# Substitutions in a nanobody designed against a halobacterial output domain protein

The surface covered by the binder comprised a short, partly hydrophobic helical region, the neighboring edge of a β-strand and the loops beside them. It belonged to the halobacterial output domain-containing protein of Natrarchaeobaculum aegyptiacum, and the binder was a 121-residue nanobody. All structures and binding effects described here were predicted by computation, not measured in a laboratory.

Target sequence: MTRSSPTDPDAPPKSVTATVVEAVATHKNVDPVALEPPLHDVIDTDALETLFAPTRRGPRSGSVTFVYDDLQVTVDADGTVDVEELE

Starting nanobody sequence: QVQLVETGGGLVQPGGSLRLSCAASGFTFGDSYHGWARQVPGKGLEWVSYIFPKGATFYQDSVKGRFTISRDNAKSTVYLQMNSLKPEDTAVYYCATGPSFSGFEMSDWSWGQGTQVTVSS

Computed backbone of the complex, before any changes:
């Protein structure tokens, strides 16, 4: 099970899109810049970013799940990304 | 004109199941976001689940693992399979469709008339 988190507490939070790309790339053991297909071919990344942007009431809740090649990727509102192989 | 017609609501015992259907017409079904929101008594309207044009799915935490959204493009129909129903799932469930993504503001979507789901002994 693959997870990712910020590495610099003083830097701006990493985007949801970047977090997903890094989690998938880590799972596949490849460089994120070489990841194929590009994530935006699989899911609307603008929608993903907007879905998990904080609201005036605080953080959003819920999760999004999609298929990337033979992987199931789940993005939770707390920024957690889980990558599992489909069987 | 956009039309959304929900069916499948009713009275069910806790632990039971229902399948909601939403027949859509008057727009390009396959290019749209489709979803379900609910109005729980004493609370505001909340998103339950929706499906992206390319098939990604969203679920609110309280229903994940129990509810499954799906669609049939040939029938222009969206479904919500609701399993392991609990009394707190009692609500009016509304089908919705969104041709564009604007932060999922409910006023940007087209809505059905709603169907009542009651989970009670």
């Amino acid at each position: 099970m693959t997870r990712s988190s910020p590495t610099d507490p003083d830097a701006p939070p990493k985007s949801v899109t970047a977090t997903v790309v890094e989690a998938v790339a880590t799972h596949k053991n490849v460089d994120p810049v070489a990841l194929e297909p590009p994530l935006h071919d699989v899911i609307d990344t603008d929608a993903l970013e907007t879905l998990f942007a904080p609201t005036r009431r605080g953080p959003r809740s819920g999760s999004v799940t999609f298929v990337y090649d033979d992987l199931q990727v789940t993005v939770d509102a707390d920024g957690t990304v889980d990558v599992e192989e489909l069987e | 004109q956009v039309q959304l017609v929900e069916t499948g609501g009713g009275l069910v015992q806790p632990g039971g199941s229902l399948r909601l259907s939403c027949a859509a017409s008057g727009f390009t079904f396959g290019d749209s976001y489709h979803g379900w929101a609910r109005q729980v008594p004493g609370k505001g309207l909340e998103w339950v689940s929706y499906i992206f044009p390319k098939g990604a799915t969203f679920y609110q935490d309280s229903v994940k693992g129990r509810f499954t959204i799906s669609r049939d493009n040939a029938k222009s129909t969206v479904y919500l399979q609701m399993n392991s129903l609990k009394p707190e799932d009692t609500a009016v469930y509304y089908c919705a469709t969104g041709p564009s993504f604007s932060g999922f503001e409910m006023s940007d979507w087209s809505w059905g008339q709603g169907t009542q789901v009651t989970v009670s002994s």

Residues were numbered sequentially along each chain, not by an antibody scheme. Initially, the binder's CDR2 loop ran along target Ser63 to Thr65, while binder Tyr33, Tyr50, Phe52, Phe58 and Phe101 faced target Ile43 to Leu51. Each mutant was built from, and compared with, the best design so far.

## CDR3 and the helical face

According to the structural model, Phe104 to Pro with Glu105 to Asp increased binding. Binder Phe104 had grazed target Ala47 and Leu51, whereas the proline grazed target Arg60, and neither acid at position 105 made a steady contact. Binder Tyr33 and Phe52 gained packing against target Ala47, while binder Phe101 lost target Asp46. Proline may have stiffened CDR3 usefully, but the contacts did not single out either substitution. Both were carried forward.

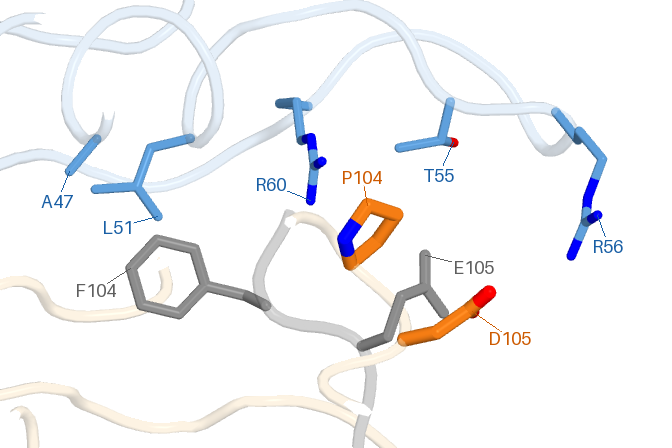
Binder Phe104 to Pro and Glu105 to Asp near target Ala47, Leu51, Thr55, Arg56 and Arg60, with old side chains in gray, new ones in orange and target residues in blue. Throughout, dashed lines are the polar contacts of just the one model drawn; the description keeps to bonds found in a majority of the models.

The mutant combining Phe52 to Ala, Phe58 to Ala and Pro104 to Asp was predicted to bind far more loosely than the best design so far. It could not be placed reliably on the target. Binder Phe52 had covered target Ile43, Ala47 and Leu51, and binder Phe58 had spanned target Leu51 and Gly62 to Val64. Removing both rings probably stripped away much of the hydrophobic core.

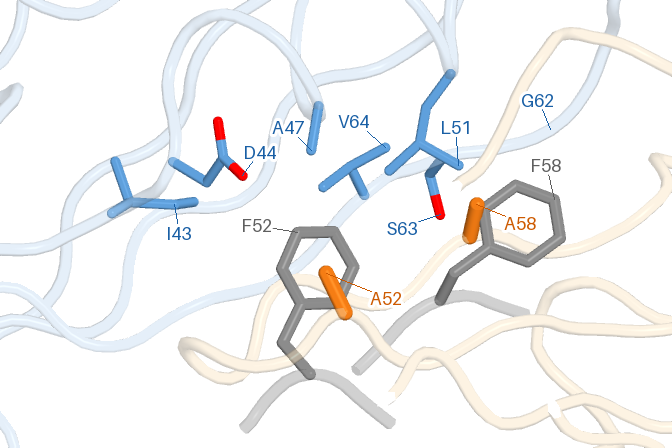
Binder Phe52 to Ala and Phe58 to Ala with target Ile43, Ala47, Leu51 and Val64.

Tyr50 to His, Lys54 to Tyr and Phe101 to Trp together scored far worse in the prediction. No trustworthy complex emerged. Binder Tyr50 had rested on target Leu51, binder Lys54 had hydrogen-bonded to the backbone of target Asp41, and binder Phe101 had lain across target Ala47, Thr50 and Leu51. The separate costs could not be resolved.

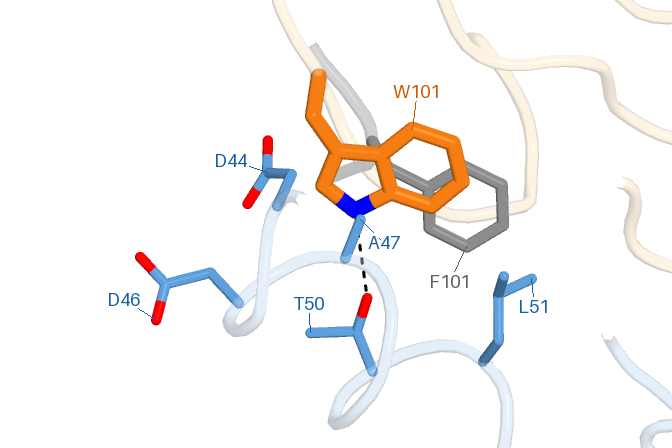
Binder Phe101 to Trp beside target Asp44, Asp46, Ala47, Thr50 and Leu51.

With Ala56 to His and Phe101 to Met present, the binder's hold was expected to loosen greatly. The contacts explained little of this. His56 kept the alanine's packing against target Ile43 and Phe66 and added a hydrogen bond to the target Val42 backbone, while Met101 kept the phenylalanine's partners and gained a backbone hydrogen bond to target Thr50. However, binder Gln60 left target Ser61, and binder Asp61 approached the like-charged target Asp76.

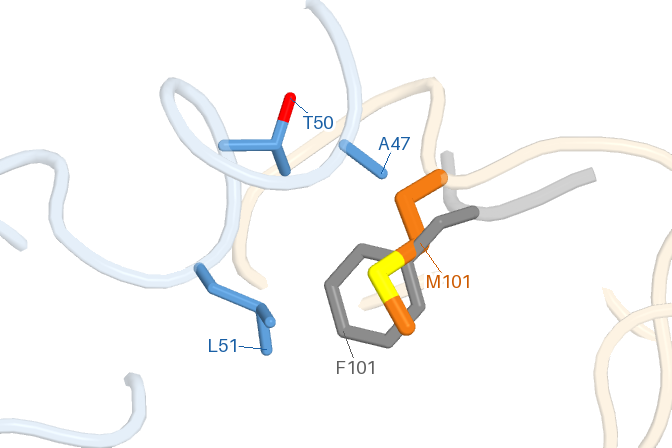
Binder Phe101 to Met alongside target Ala47, Thr50 and Leu51.

In the model, Tyr33 to Arg, Tyr59 to Thr and Phe101 to Gln sharply decreased binding. Binder Tyr33 had hydrogen-bonded to target Asp44 and leaned on target Ala47, but arginine found no steady partner despite its complementary charge. Gln101 only skimmed target Asp46, although Thr59 preserved the backbone pairing with target Ser63. The binder shifted, and its Tyr50 and Phe52 both left target Leu51, suggesting that the aromatic residues supported one another.

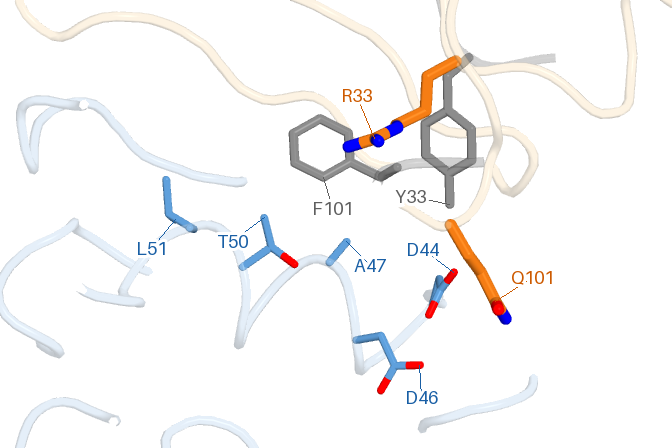
Binder Tyr33 to Arg and Phe101 to Gln near target Asp44, Asp46, Ala47, Thr50 and Leu51.

Tyr33 to Glu with Ser102 to Glu gave a mutant computed to be far looser than the best design so far. Its position on the target was uncertain. Binder Ser102 had made no steady contact, so losing the tyrosine's ring and hydroxyl was the likelier cause, perhaps compounded by placing an acid near target Asp44.

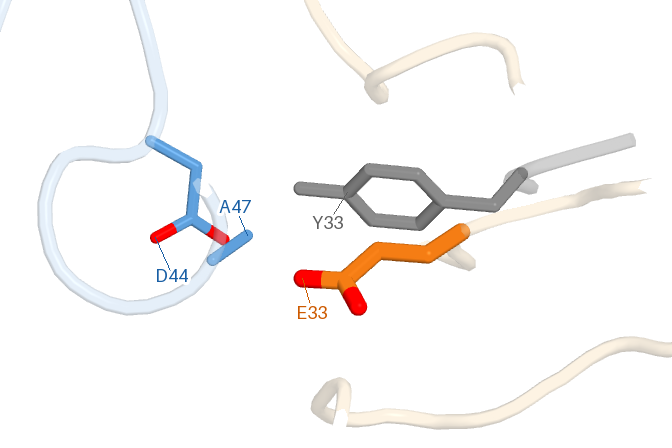
Binder Tyr33 to Glu next to target Asp44 and Ala47.

The comparison for Tyr33 to Asp, Lys54 to Ile and Ser102 to Asn predicted far worse binding. Again, no dependable complex was obtained. Besides replacing the tyrosine with an acid, this mutant removed the amine through which binder Lys54 had reached the target Asp41 backbone. Isoleucine has no side-chain hydrogen-bond donor to take its place.

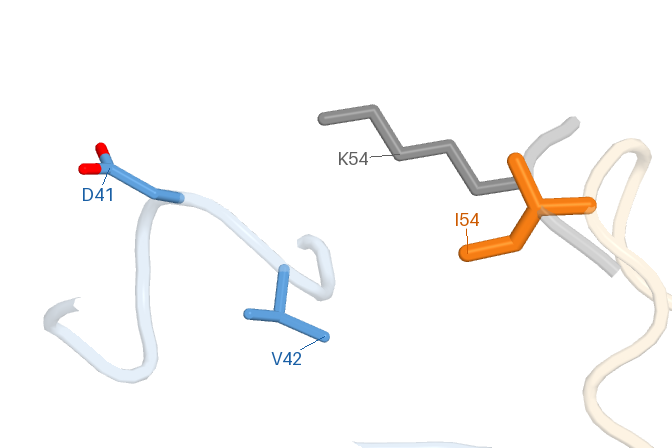
Binder Lys54 to Ile near target Asp41 and Val42.

## CDR2 and the strand edge

When Ala56 to Tyr, Thr57 to Lys and Tyr59 to Leu were present, the modelled hold weakened greatly. Tyr56 still met target Ile43 and Phe66 and added a hydrogen bond to the target Asp44 backbone, and Leu59 stayed paired with target Ser63. Lys57, however, lost the threonine's backbone pairing with target Thr65 and only brushed the strand. Binder Tyr33 also lost packing against target Asp44. The added bulk may have displaced CDR2 from the strand edge.

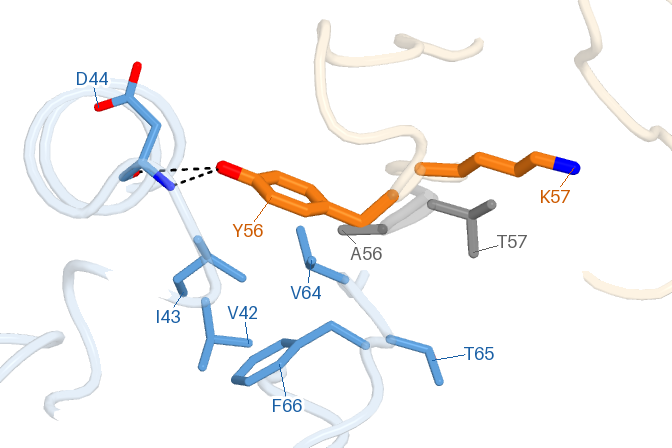
Binder Ala56 to Tyr and Thr57 to Lys with target Ile43, Asp44, Val64, Thr65 and Phe66.

According to the model, Phe52 to Leu, Thr57 to Ile and Tyr59 to Asp markedly reduced binding. Ile57 and Asp59 retained their backbone hydrogen bonds to target Thr65 and Ser63. Leu52, in contrast, lost target Ile43 and Leu51 and only grazed target Ala47, and binder Ala56 parted from target Phe66. Strand pairing alone thus appeared insufficient.

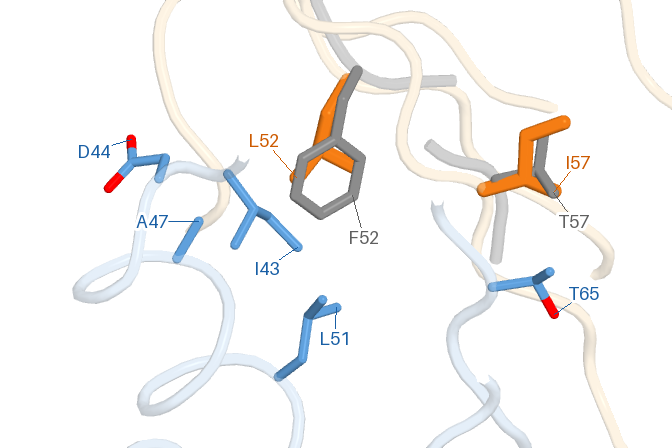
Binder Phe52 to Leu and Thr57 to Ile with target Ile43, Ala47, Leu51 and Thr65.

The mutant carrying Phe52 to Met and Asp105 to Tyr was predicted to be looser than the best design so far. Met52 held on to target Ala47 but not Ile43 or Leu51, and binder Tyr33 lost its own packing against target Ala47. Tyr105 merely brushed target Arg56, where the aspartate had made no steady contact. Like leucine, methionine seemed unable to reproduce the breadth of a flat ring.

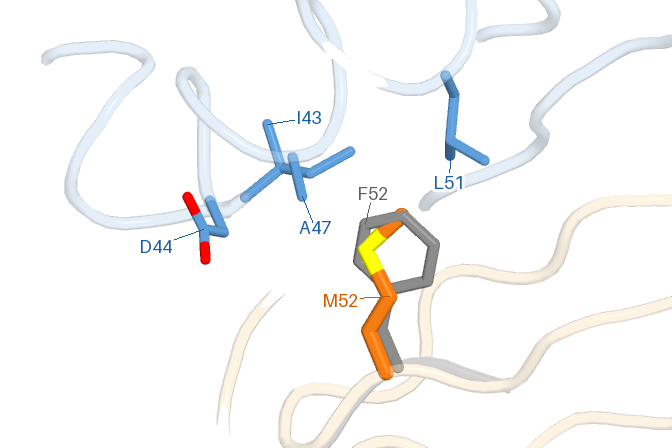
Binder Phe52 to Met facing target Ile43, Asp44, Ala47 and Leu51.

Set against the best design so far, Tyr50 to Arg, Tyr59 to Trp and Phe101 to Pro came out far worse in the calculation. Arg50 exchanged packing against target Leu51 for a probably repulsive approach to target Arg60. Pro101 reached only target Ala47, and binder Phe58 also left target Leu51, so that leucine lost much of its cover. Trp59 kept the backbone pairing with target Ser63.

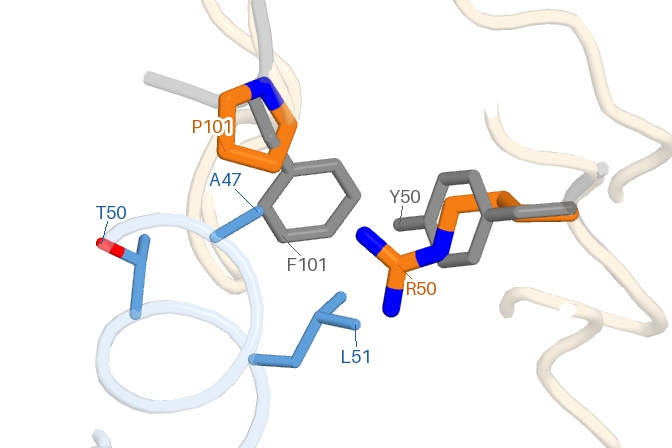
Binder Tyr50 to Arg and Phe101 to Pro near target Ala47, Thr50 and Leu51.

## The binder loops and the rim of the site

With Ala56 to Asn and Pro104 to Tyr, the predicted hold loosened greatly. The model could not settle on a bound arrangement. Asparagine put a polar amide where alanine had met the hydrophobic target Ile43 and Phe66. Tyrosine replaced a proline that had only grazed target Arg60 but may have constrained CDR3. Either change could have been responsible.

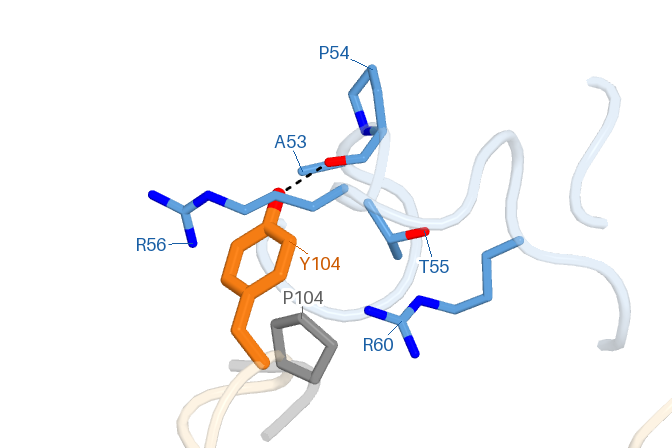
Binder Pro104 to Tyr near target Ala53, Pro54, Thr55, Arg56 and Arg60.

The structural model indicated that Asp31 to Glu, Ser100 to Arg and Ser107 to Asp increased binding. None of the original residues had made steady contact, and neither did Glu31 or Arg100, but Asp107 formed a salt bridge with target Arg56. The backbone of binder Leu45 gained a hydrogen bond to target Arg57, and binder Tyr50 and Phe58 both engaged target Arg60, while binder Gln60 released target Ser61. An acid suited this arginine-rich loop, although its contribution was not isolated. All three substitutions were carried forward.

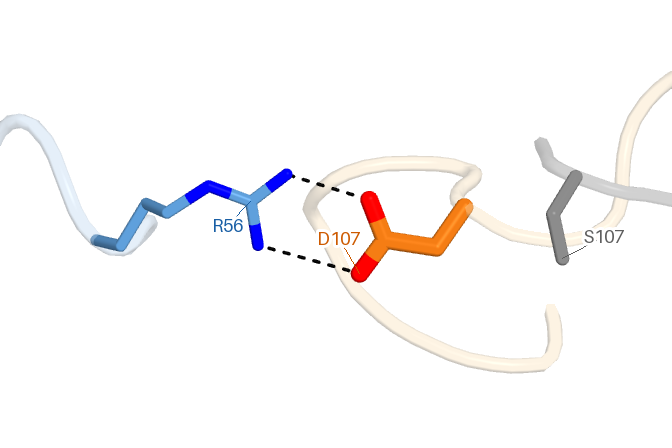
Binder Ser107 to Asp beside target Arg56.

Tyr33 to Gly, Phe58 to Tyr and Phe101 to Ser yielded a mutant expected to bind far more loosely than this new best design so far. Tyr58 kept most of the phenylalanine's packing and hydrogen-bonded to the target Ser61 backbone, but left target Arg60. Gly33 made no steady contact, Ser101 only skimmed target Asp46 and Ala47, and binder Tyr50 lost target Leu51 and Arg60. The two missing rings probably outweighed anything the new hydroxyl offered.

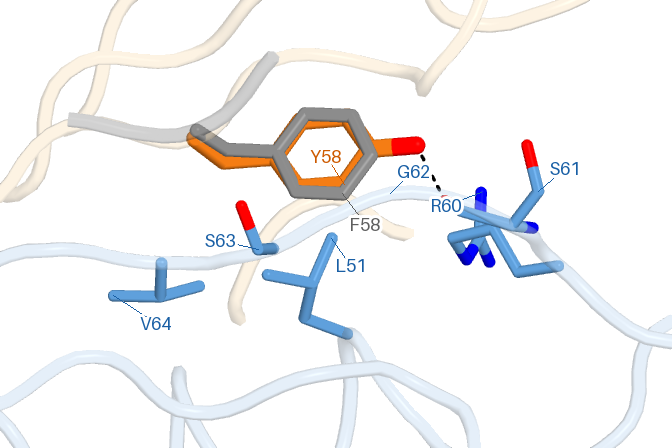
Binder Phe58 to Tyr with target Leu51 and Arg60 to Val64.

Gly103 to Gln with Pro104 to His ranked worse in predicted binding. In the best design so far, binder Pro104 had come to nestle against target Ala53, Pro54 and Thr55, with its backbone hydrogen-bonded to target Arg60. His104 made no steady contact, and Gln103, like the glycine, only grazed the target around Thr50. Binder Asp105 also left target Thr55. Glycine and proline permit distinctive backbone turns, so the shape of CDR3 may have been disturbed.

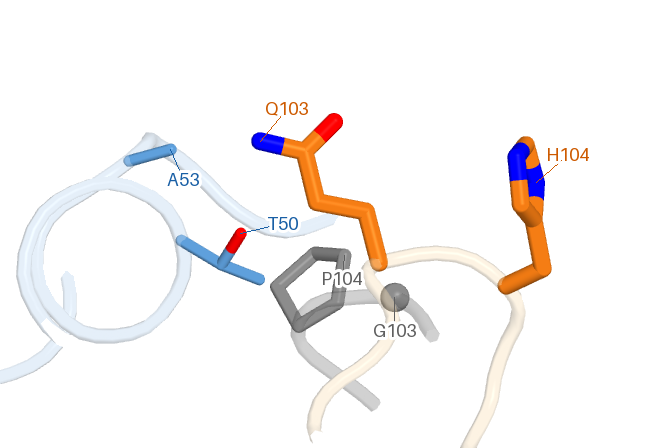
Binder Gly103 to Gln and Pro104 to His near target Thr50 and Ala53, with the old binder superimposed on the new pose.

Once Phe52 to Leu and Tyr59 to Trp were introduced, the computed hold slackened greatly. Leu52 retained target Ile43 but lost target Ala47 and Leu51, and binder Tyr33 also slipped off target Ala47. Trp59 remained paired with target Ser63. This again pointed to incomplete coverage by leucine, though a cost from the tryptophan could not be excluded.

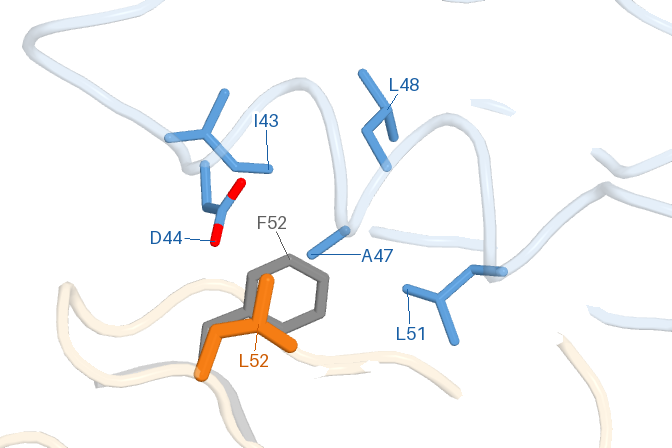
Binder Phe52 to Leu with target Ile43, Asp44, Ala47, Leu48 and Leu51.

According to the model, restoring three starting residues through Glu31 to Asp, Pro104 to Phe and Asp107 to Ser greatly decreased binding. Position 31 stayed out of contact, Phe104 lost the proline's fit against the target loop, and Ser107 could not sustain the salt bridge with target Arg56. The hydrogen bonds from binder Leu45 to target Arg57 and binder Tyr50 to target Arg60 also disappeared. This supported a role for Pro104, Asp107 or both.

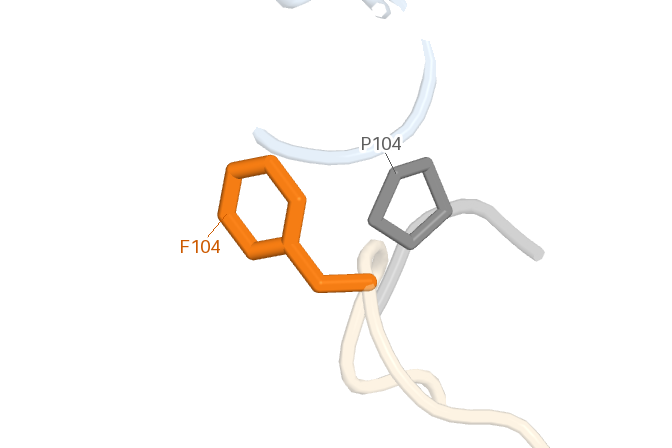
Binder Pro104 to Phe, with the old binder superimposed on the new pose and no target residue near enough to be drawn.

## What the target wanted from a binder

The best design overall carried Asp31 to Glu, Ser100 to Arg, Phe104 to Pro, Glu105 to Asp and Ser107 to Asp. It was predicted to bind far better than the starting nanobody, with a confidently modelled interface.

Final nanobody sequence: QVQLVETGGGLVQPGGSLRLSCAASGFTFGESYHGWARQVPGKGLEWVSYIFPKGATFYQDSVKGRFTISRDNAKSTVYLQMNSLKPEDTAVYYCATGPRFSGPDMDDWSWGQGTQVTVSS

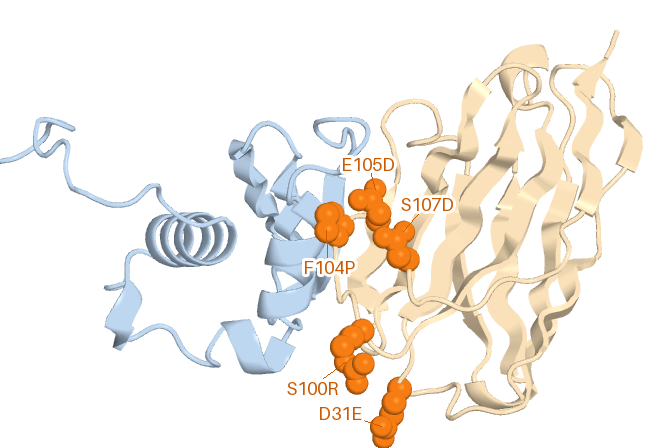
The final complex, with the target in pale blue, the binder in pale orange and side chains that differed from the start as orange spheres.

The predictions favored an aromatic cover over target Ile43, Ala47 and Leu51, supplied by binder Tyr33, Tyr50, Phe52, Phe58 and Phe101, with Tyr33 also hydrogen-bonding to target Asp44. Beside it, they favored a small Ala56 against target Ile43 and Phe66, a Lys54 donor for the target Asp41 backbone, and backbone pairing of binder Thr57 and Tyr59 with target Thr65 and Ser63. At the arginine-rich loop, they favored a compact Pro104 and acids at binder positions 105 and 107, both of which formed salt bridges with target Arg56 in the final model.

Because substitutions were always tested in combination, individual preferences remained inferences. Taken together, the predictions argued against exchanging the aromatic rings for aliphatic or polar side chains, enlarging binder position 56, replacing Pro104, or placing like charges near target Asp44 and Arg60.